# Fitting a minibinder to a mixed polar and hydrophobic surface of RadC

This site poses a problem of mixed chemistry. Acidic side chains and backbone carbonyls lie close to exposed aromatic and aliphatic groups, so a binder has to cover greasy surface without stranding polar atoms away from water. The target was the DNA repair protein RadC from Bacteroidota, possibly a single domain of it, and the binder was an 84-residue miniprotein. All structures and binding effects here were predicted by computation, and none is an experimental result.

Target sequence: MEPSKILPLNKKVPVIGLTYHSKVPVDQQPSVNKSVDAYNLFIENWNMDTIELQEEFSILLLSTSKRAHGIFRVSKGGLNATIIDPKLIFTAALKTRAHAIIIAHNHPSLNLTPSQADINITRKLIQAGEILDIKVLDHLIITPFSYYSFSEEGII

Starting binder: DFADFLQGKRHEMNPEVAALADQFIAYARDNDDYSESSIDSFFSRLASSVSSSESGRRRRRRYRSARKQFLYLLRRYERRRRRR

Co-folded model of the target and the binder:
Amino acid sequence: MEPSKILPLNKKVPVIGLTYHSKVPVDQQPSVNKSVDAYNLFIENWNMDTIELQEEFSILLLSTSKRAHGIFRVSKGGLNATIIDPKLIFTAALKTRAHAIIIAHNHPSLNLTPSQADINITRKLIQAGEILDIKVLDHLIITPFSYYSFSEEGII
Amino acid sequence: DFADFLQGKRHEMNPEVAALADQFIAYARDNDDYSESSIDSFFSRLASSVSSSESGRRRRRRYRSARKQFLYLLRRYERRRRRR
Repeated sequence: MEPSKILPLNKKVPVIGLTYHSKVPVDQQPSVNKSVDAYNLFIENWNMDTIELQEEFSILLLSTSKRAHGIFRVSKGGLNATIIDPKLIFTAALKTRAHAIIIAHNHPSLNLTPSQADINITRKLIQAGEILDIKVLDHLIITPFSYYSFSEEGII
Repeated sequence: DFADFLQGKRHEMNPEVAALADQFIAYARDNDDYSESSIDSFFSRLASSVSSSESGRRRRRRYRSARKQFLYLLRRYERRRRRR
């Protein structure tokens, strides 16, 4: 947008627009019915060169029919992944009109055990999602070979 | 060799990945080829036999993720050999 070309003499507030375009037909978007479905989608898109070096967080963006229409990398390379900003997560979810999300992160140590911080942030995100009508269905801790699911293990 | 390395890693794998590792070991042994191109050829063969149905698309996605897991293991194995 180039406001100086459109606003010759008026001091109008710019109108902000939001757009999102999916190029994948809905029937070609992957179904996510089990935690392993989400795990495989995350692994397919994870940077395996750095999975033992740094903690990274991603979210899977889901429709009401539990079809994945996107992955958003919340933190990657060079960022401190110990602080997760709910505003960034829900900005992505709202911009893409997601009805639900699944969160994933790796432990560089390859340990699947969730920390208390992992549990605390998950609950905070669930609370924010309840207000925004965007369900947080699960949180996966992933390694190259397996995963820990908060939902499967009854933490959420 | 890489086949032995894969066998040693089976206990860290979920059952689906472990089953694919067993199949790849047999495939690589028959072709005497444990390289990245052998991994690519193995998963390409598996993907080519999969239908266009929803279950077939899910299986193809599993093969793409497993391929990345095997390439990760190959790179880790090659690093260990260079340190010796």

Each variant was built on, and compared with, the best design so far, called the reference. Substitutions were always in the binder, and target residues are identified as RadC's.

## 1. Histidine in place of Arg58

Arg58, on the binder's fourth helix, only grazed RadC Asn33 and Asp37. The variant ranked about level with the starting design and was not kept. Histidine packed against Asp37 and hydrogen-bonded to it, but the new contact brought no net gain.

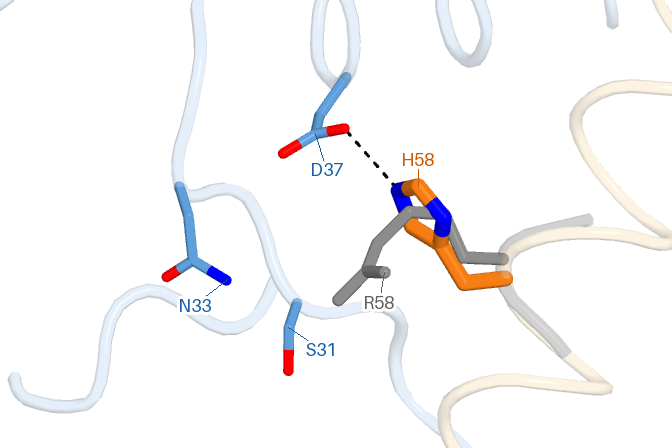
Histidine in place of Arg58 near RadC Ser31, Asn33 and Asp37, with the old side chain gray, the new one orange and target residues blue. Throughout, dashed lines are the polar contacts of just the one model drawn; the text goes by what most predictions agree on, which may be fewer bonds.

## 2. Alanine in place of Met13, lysine in place of Arg62, aspartate in place of Leu73

Met13, in a loop, and Leu73, on helix 4, both packed against RadC Phe145, while Arg62 brushed RadC Asn40. This variant came out far behind in the prediction, with no reliable binding arrangement. Removing hydrophobic cover from Phe145 and putting a charge beside it is a plausible cause, although the substitutions were not tested separately.

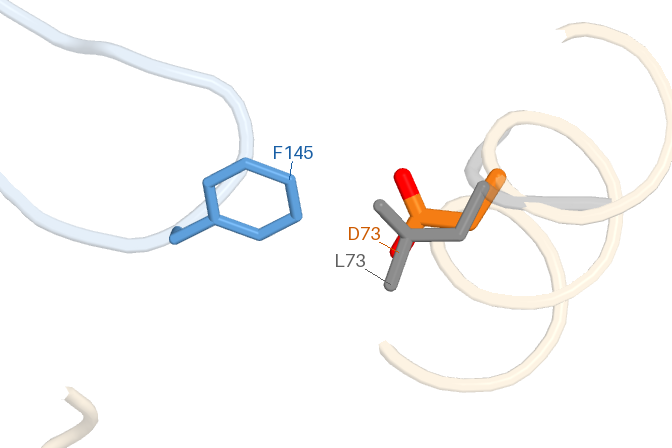
Aspartate in place of Leu73 beside RadC Phe145, with the variant overlaid on the earlier design's pose.

## 3. Asparagine in place of Tyr72

Tyr72, on helix 4, lay against RadC Met48, Glu52, Pro144 and Phe145 and hydrogen-bonded to Glu52. The variant ranked far worse and could not be placed confidently on the target. Asparagine can form hydrogen bonds, but it probably lacked the reach and broad ring needed to fill this partly hydrophobic space.

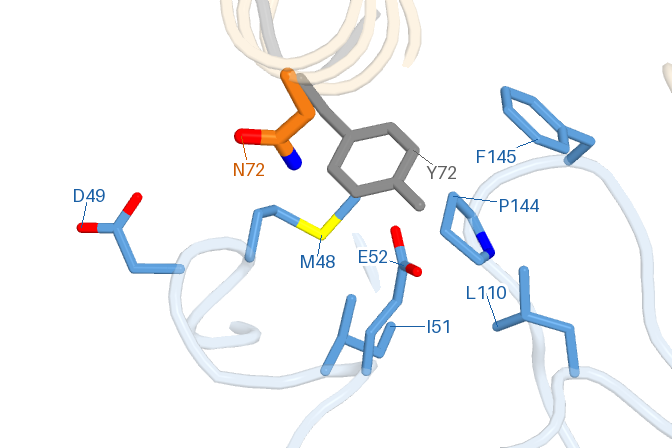
Asparagine in place of Tyr72, overlaid on the earlier pose, among RadC residues including Met48, Glu52, Pro144 and Phe145.

## 4. Leucine in place of Val17

Val17, on helix 2, had no consistent contact with the target. The modelled interface improved greatly, and this variant became the reference.

Leucine packed on RadC Phe145. Nearby, the binder's Asn14 now lay against RadC Ser146, and its Glu16 packed on RadC Val36 and hydrogen-bonded to RadC Asn40. A salt bridge from binder Arg75 to RadC Asp49 was lost. The longer side chain apparently reached a ring that valine could not, helping this whole segment settle against the target.

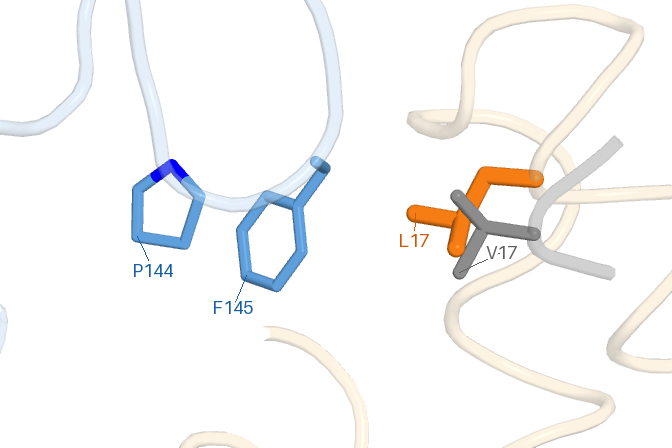
Leucine in place of Val17, with RadC Pro144 and Phe145.

## 5. Tyrosine in place of Glu54

Glu54, on helix 4, hydrogen-bonded to RadC Ser31 and formed a salt bridge with RadC Arg67. The variant was inferior by the score and was dropped. Tyrosine kept a hydrogen bond to Ser31 and packed against it, but the salt bridge disappeared, suggesting that charge mattered more here than added surface.

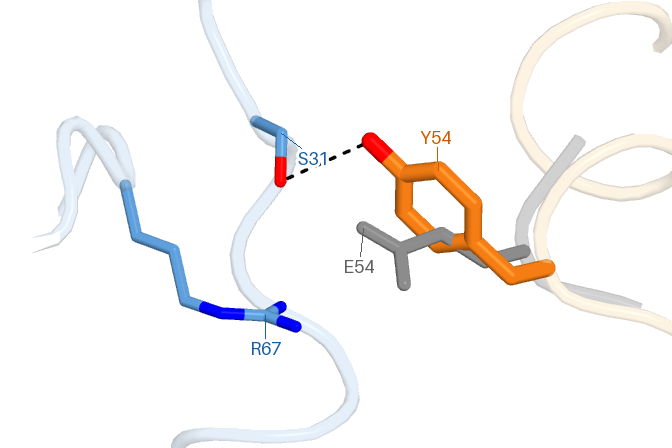
Tyrosine in place of Glu54, with RadC Ser31 and Arg67.

## 6. Aspartate in place of Asn14, leucine in place of Asp22, arginine in place of Lys68

Asn14, in the loop before helix 2, hydrogen-bonded to the backbone of RadC Phe145 through both its main chain and its side chain, and packed on RadC Ser146. Asp22 had no steady contact. Lys68, on helix 4, hydrogen-bonded to the backbone of RadC Ile43, Glu44 and Trp46 and packed on Glu44.

The combination ranked worse. Arginine reproduced the lysine's contacts and leucine stayed off the target, while aspartate lost the side-chain bond to Phe145. That loss is a reasonable suspect, since a carboxylate cannot donate a hydrogen bond as an amide does. However, binder Ser65 also traded its backbone bond with RadC Asn40 for packing on Glu44, and no cause was isolated.

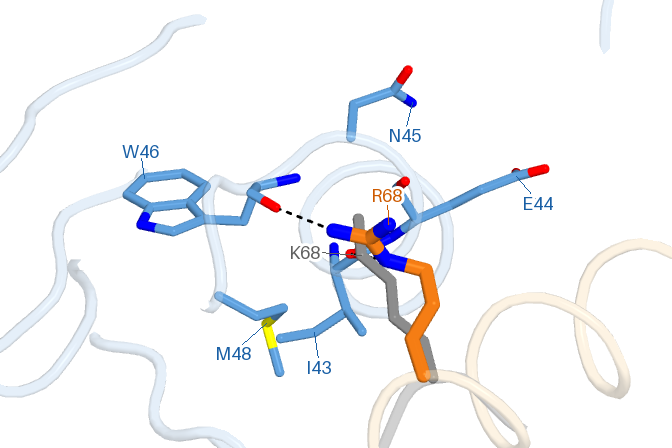
Arginine in place of Lys68, with RadC Ile43, Glu44, Asn45, Trp46 and Met48.

## 7. Leucine in place of Ala21

Ala21, on helix 2, made no lasting target contact. The prediction hardly moved, and the reference stood. Leucine did not engage RadC either, so its extra hydrophobic surface presumably had nothing there to cover.

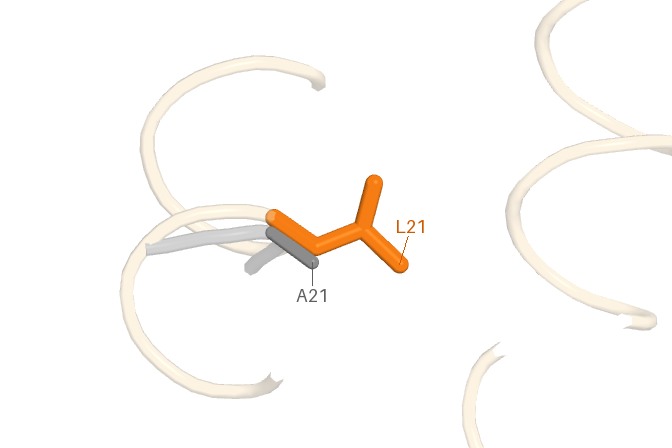
Leucine in place of Ala21, with no target residue near enough to draw.

## 8. Leucine in place of Glu16, glutamate in place of Arg57, alanine in place of Arg62

Glu16 contacted RadC Val36 and Asn40, Arg57 hydrogen-bonded to the backbone of RadC Asp27, and Arg62 skimmed Asn40. This variant was expected to be a much weaker binder, and no dependable complex emerged. Leucine could not preserve the bond to Asn40, and glutamate put a negative charge where a donor had faced an acidic residue. Either could have contributed.

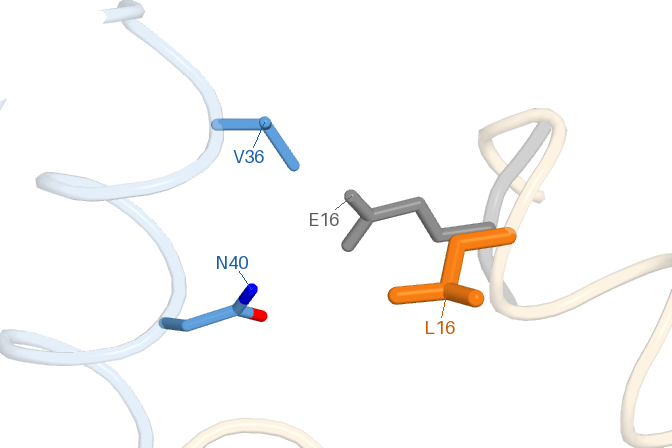
Leucine in place of Glu16 near RadC Val36 and Asn40, overlaid on the earlier pose.

## 9. Phenylalanine in place of Arg58

In the current reference, Arg58 formed a salt bridge with RadC Asp37. The variant came out roughly even and was not adopted. Phenylalanine packed on Asp37, and binder Ser65 again exchanged its bond to RadC Asn40 for packing on RadC Glu44. Together with the histidine result, this suggested that position 58 did not require a charge.

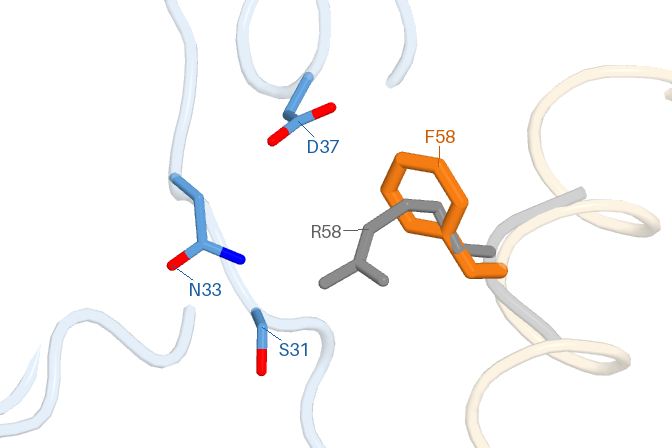
Phenylalanine in place of Arg58, with RadC Ser31, Asn33 and Asp37.

## 10. Glutamine in place of Arg62

Arg62, on helix 4, had only a glancing contact with RadC Asn40. The variant came out ahead in the prediction and became the reference. Glutamine touched Asn40 just as lightly, and the only new feature was binder Arg58 lying near the like-charged RadC Lys34. The contacts did not explain the gain, though less charge crowding on this arginine-rich helix is one possibility.

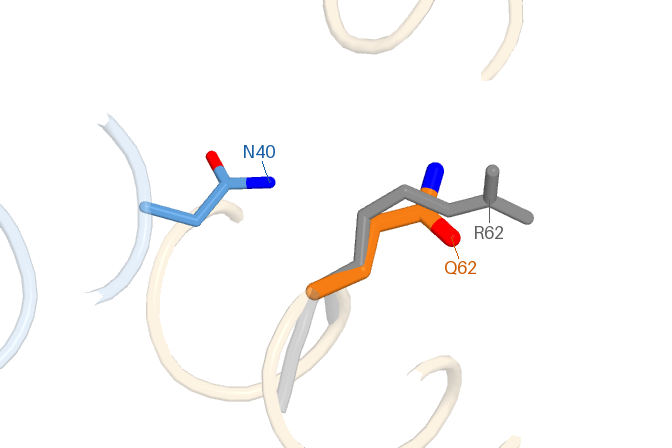
Glutamine in place of Arg62, with RadC Asn40.

## 11. Glutamate in place of Leu17

Leu17 packed against RadC Phe145. With glutamate there, the modelled interface deteriorated sharply and the binder's position became uncertain. A carboxylate is costly to remove from water and would be poorly repaid by a phenyl ring. Across valine, leucine and glutamate, the position appeared to need both reach and hydrophobicity.

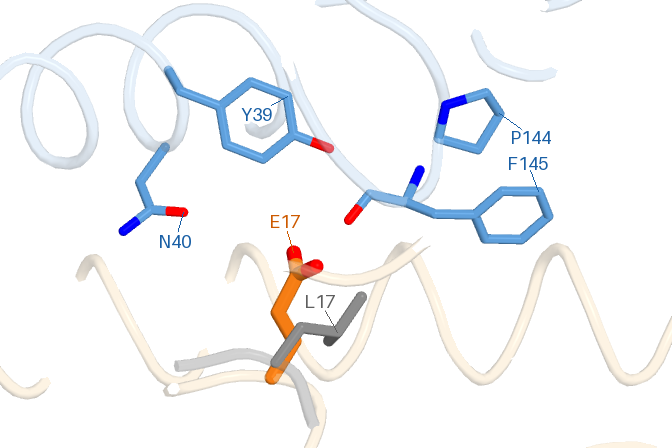
Glutamate in place of Leu17, overlaid on the earlier pose, with RadC Tyr39, Asn40, Pro144 and Phe145.

## 12. Threonine in place of Arg76

Arg76, late in helix 4, made faint contact with RadC Glu52, Leu110 and Phe145. The variant ranked about the same, so arginine stayed. Threonine had no steady target contact, which implied that those marginal interactions had contributed little.

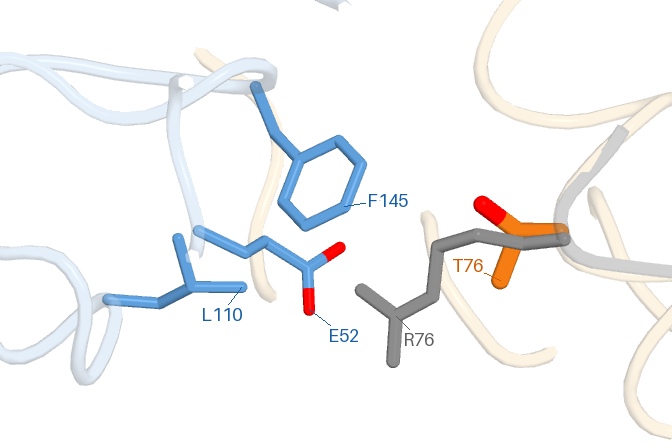
Threonine in place of Arg76, with RadC Glu52, Leu110 and Phe145.

## 13. Serine in place of Asp1

Asp1, at the binder's amino terminus, did not engage the target. The two designs were essentially tied by the score, and the reference was retained. Serine was likewise clear of RadC.

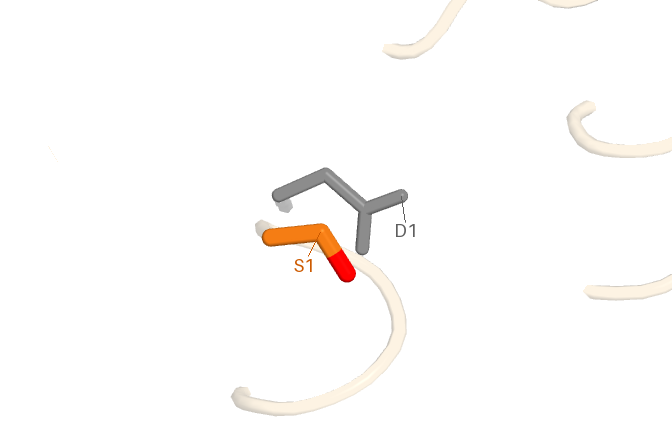
Serine in place of Asp1, with no target residue within drawing range.

## 14. Alanine in place of Lys68

Lys68 hydrogen-bonded to the backbone of RadC Ile43, Glu44 and Trp46 and packed against RadC Glu44 and Met48. This variant fell far behind in the prediction. Alanine kept none of those contacts. The carbonyls at the end of a helix lack their usual partners, and lysine probably capped them with its ammonium group while its carbon chain supplied packing.

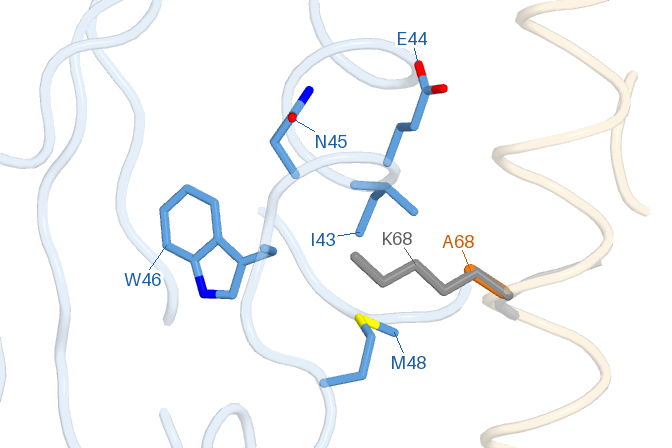
Alanine in place of Lys68, with RadC Ile43, Glu44, Asn45, Trp46 and Met48.

## 15. Serine in place of Asn14, isoleucine in place of Arg58, lysine in place of Arg61

Asn14 bonded to the backbone of RadC Phe145 and packed on RadC Ser146. Arg58 paired with RadC Asp37 while lying near RadC Lys34, and Arg61 rested on RadC Pro30. The variant ranked much worse, with no trustworthy pose. Since position 58 had tolerated other residues, suspicion fell more on the shorter serine or the loss of arginine's flat guanidinium group beside Pro30, but neither was tested alone.

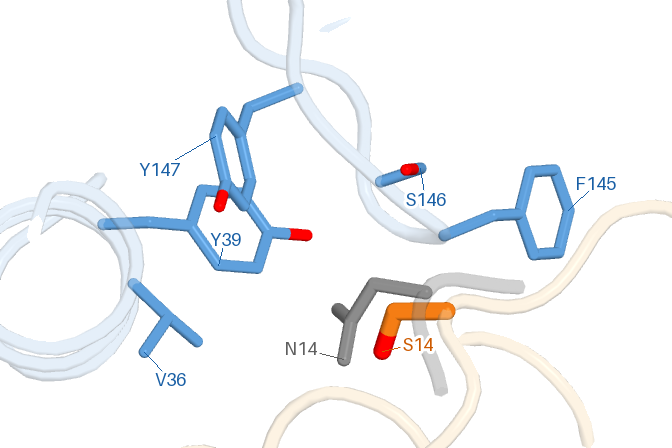
Serine in place of Asn14, overlaid on the earlier pose, with RadC Val36, Tyr39, Phe145, Ser146 and Tyr147.

## 16. Arginine in place of Ala18, alanine in place of Ser65, glutamine in place of Glu78

Ala18, on helix 2, and Glu78, on helix 4, had no steady target contacts. Ser65 packed on RadC Asn40 and Ile43 and hydrogen-bonded to the Asn40 backbone.

The variant was superior by the score, and all three substitutions passed into the new reference. Alanine kept the packing without the hydrogen bond, while the other two residues stayed off the target. Alanine favors helices and may have suited Ile43 better, but the gain belonged to the set as a whole.

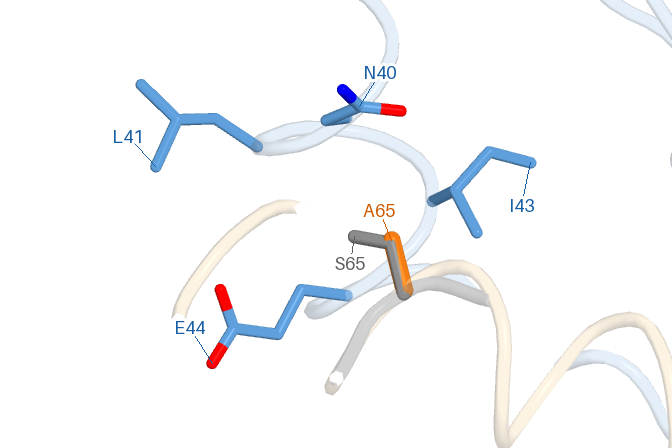
Alanine in place of Ser65, with RadC Asn40, Leu41, Ile43 and Glu44.

## 17. Alanine in place of Asp4

Asp4, on helix 1, had no regular contact with RadC. The prediction was effectively unchanged, and the substitution was not kept. Alanine made no contact either, consistent with a position outside the interface.

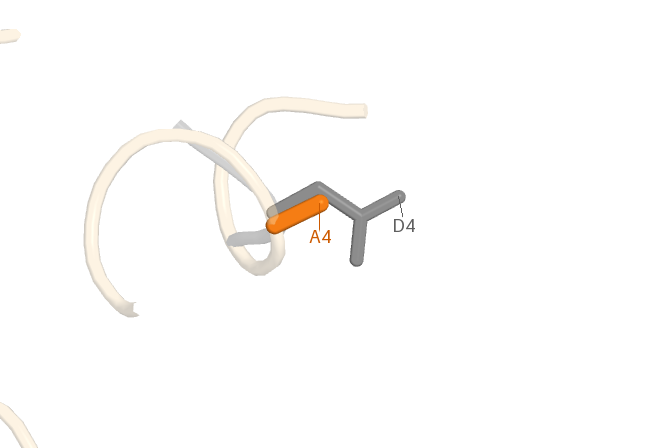
Alanine in place of Asp4, with no target residue close enough to show.

## 18. Aspartate in place of Asn14, serine in place of Glu54, arginine in place of Gln62

Asn14 held the backbone of RadC Phe145 and lay against RadC Ser146, Glu54 engaged RadC Ser31 and Arg67, and Gln62 grazed RadC Asn40. This variant was predicted to be a far weaker binder.

Aspartate again lost the side-chain bond to Phe145, and serine lost both of the glutamate's partners. Arginine packed on Asn40 and hydrogen-bonded to it, yet this undid an earlier favorable substitution. Several penalties may have added together.

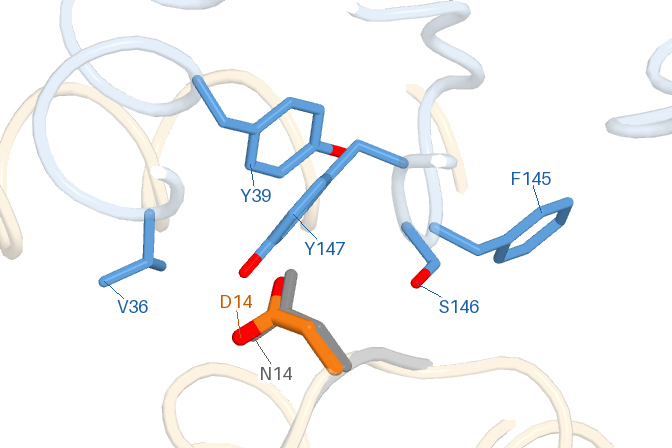
Aspartate in place of Asn14, with RadC Val36, Tyr39, Phe145, Ser146 and Tyr147.

## 19. Glutamate in place of Arg10

Arg10, on helix 1, had no persistent contact with the target. The variant ranked far worse and was discarded. Glutamate made no steady contact either, so the contacts offered no explanation. Reversing the charge might have disturbed the binder's own fold or its attraction to this largely acidic site.

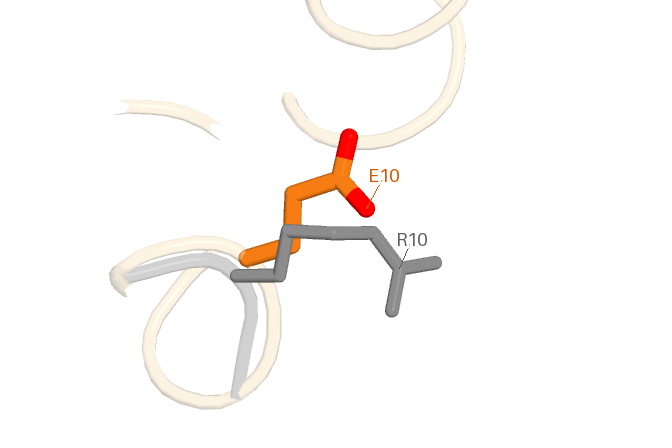
Glutamate in place of Arg10, with no target residue near enough to include.

## The best design and what RadC asks of a binder

The best design was variant 16, which carried Leu17, Arg18, Gln62, Ala65 and Gln78. It ranked far better than the start, and its interface was predicted with confidence.

Final binder: DFADFLQGKRHEMNPELRALADQFIAYARDNDDYSESSIDSFFSRLASSVSSSESGRRRRRQYRAARKQFLYLLRRYQRRRRRR

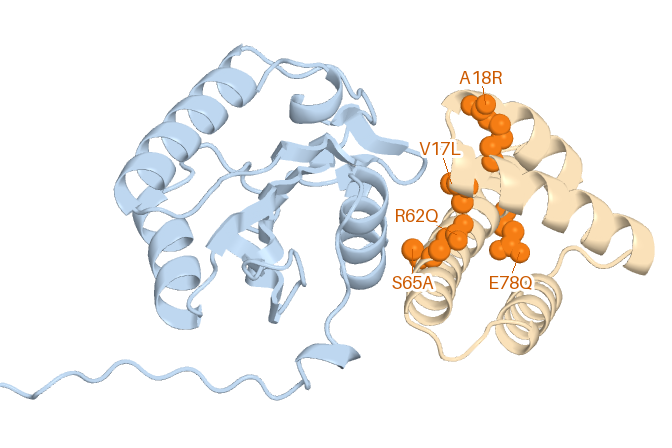
The final complex, with RadC pale blue, the binder pale orange and side chains that differ from the start as orange spheres.

The predictions favored hydrophobic cover around RadC Phe145. On the binder, that meant leucine at 17 and a large aromatic residue at 72, where tyrosine also bonded to RadC Glu52. Leu73 packed on the same ring, though it was never changed alone.

Around that patch, the models preferred well-placed polar groups: a long cationic donor at binder position 68 for the backbone of RadC Ile43, Glu44 and Trp46, and glutamate at 54 for RadC Arg67 and Ser31. Binder Asn14, Glu16, Arg57 and Arg61 looked worth preserving, on the weaker evidence of combined substitutions. Glutamine beat arginine at 62, a small residue fitted at 65, and positions 58 and 76 tolerated change.

The predictions argued against putting acidic side chains beside RadC Phe145, shortening binder residue 68 or 72, and trading the salt bridge at 54 for bulk. They also warned against reversing the charge of binder Arg10, even though it made no steady contact with the target.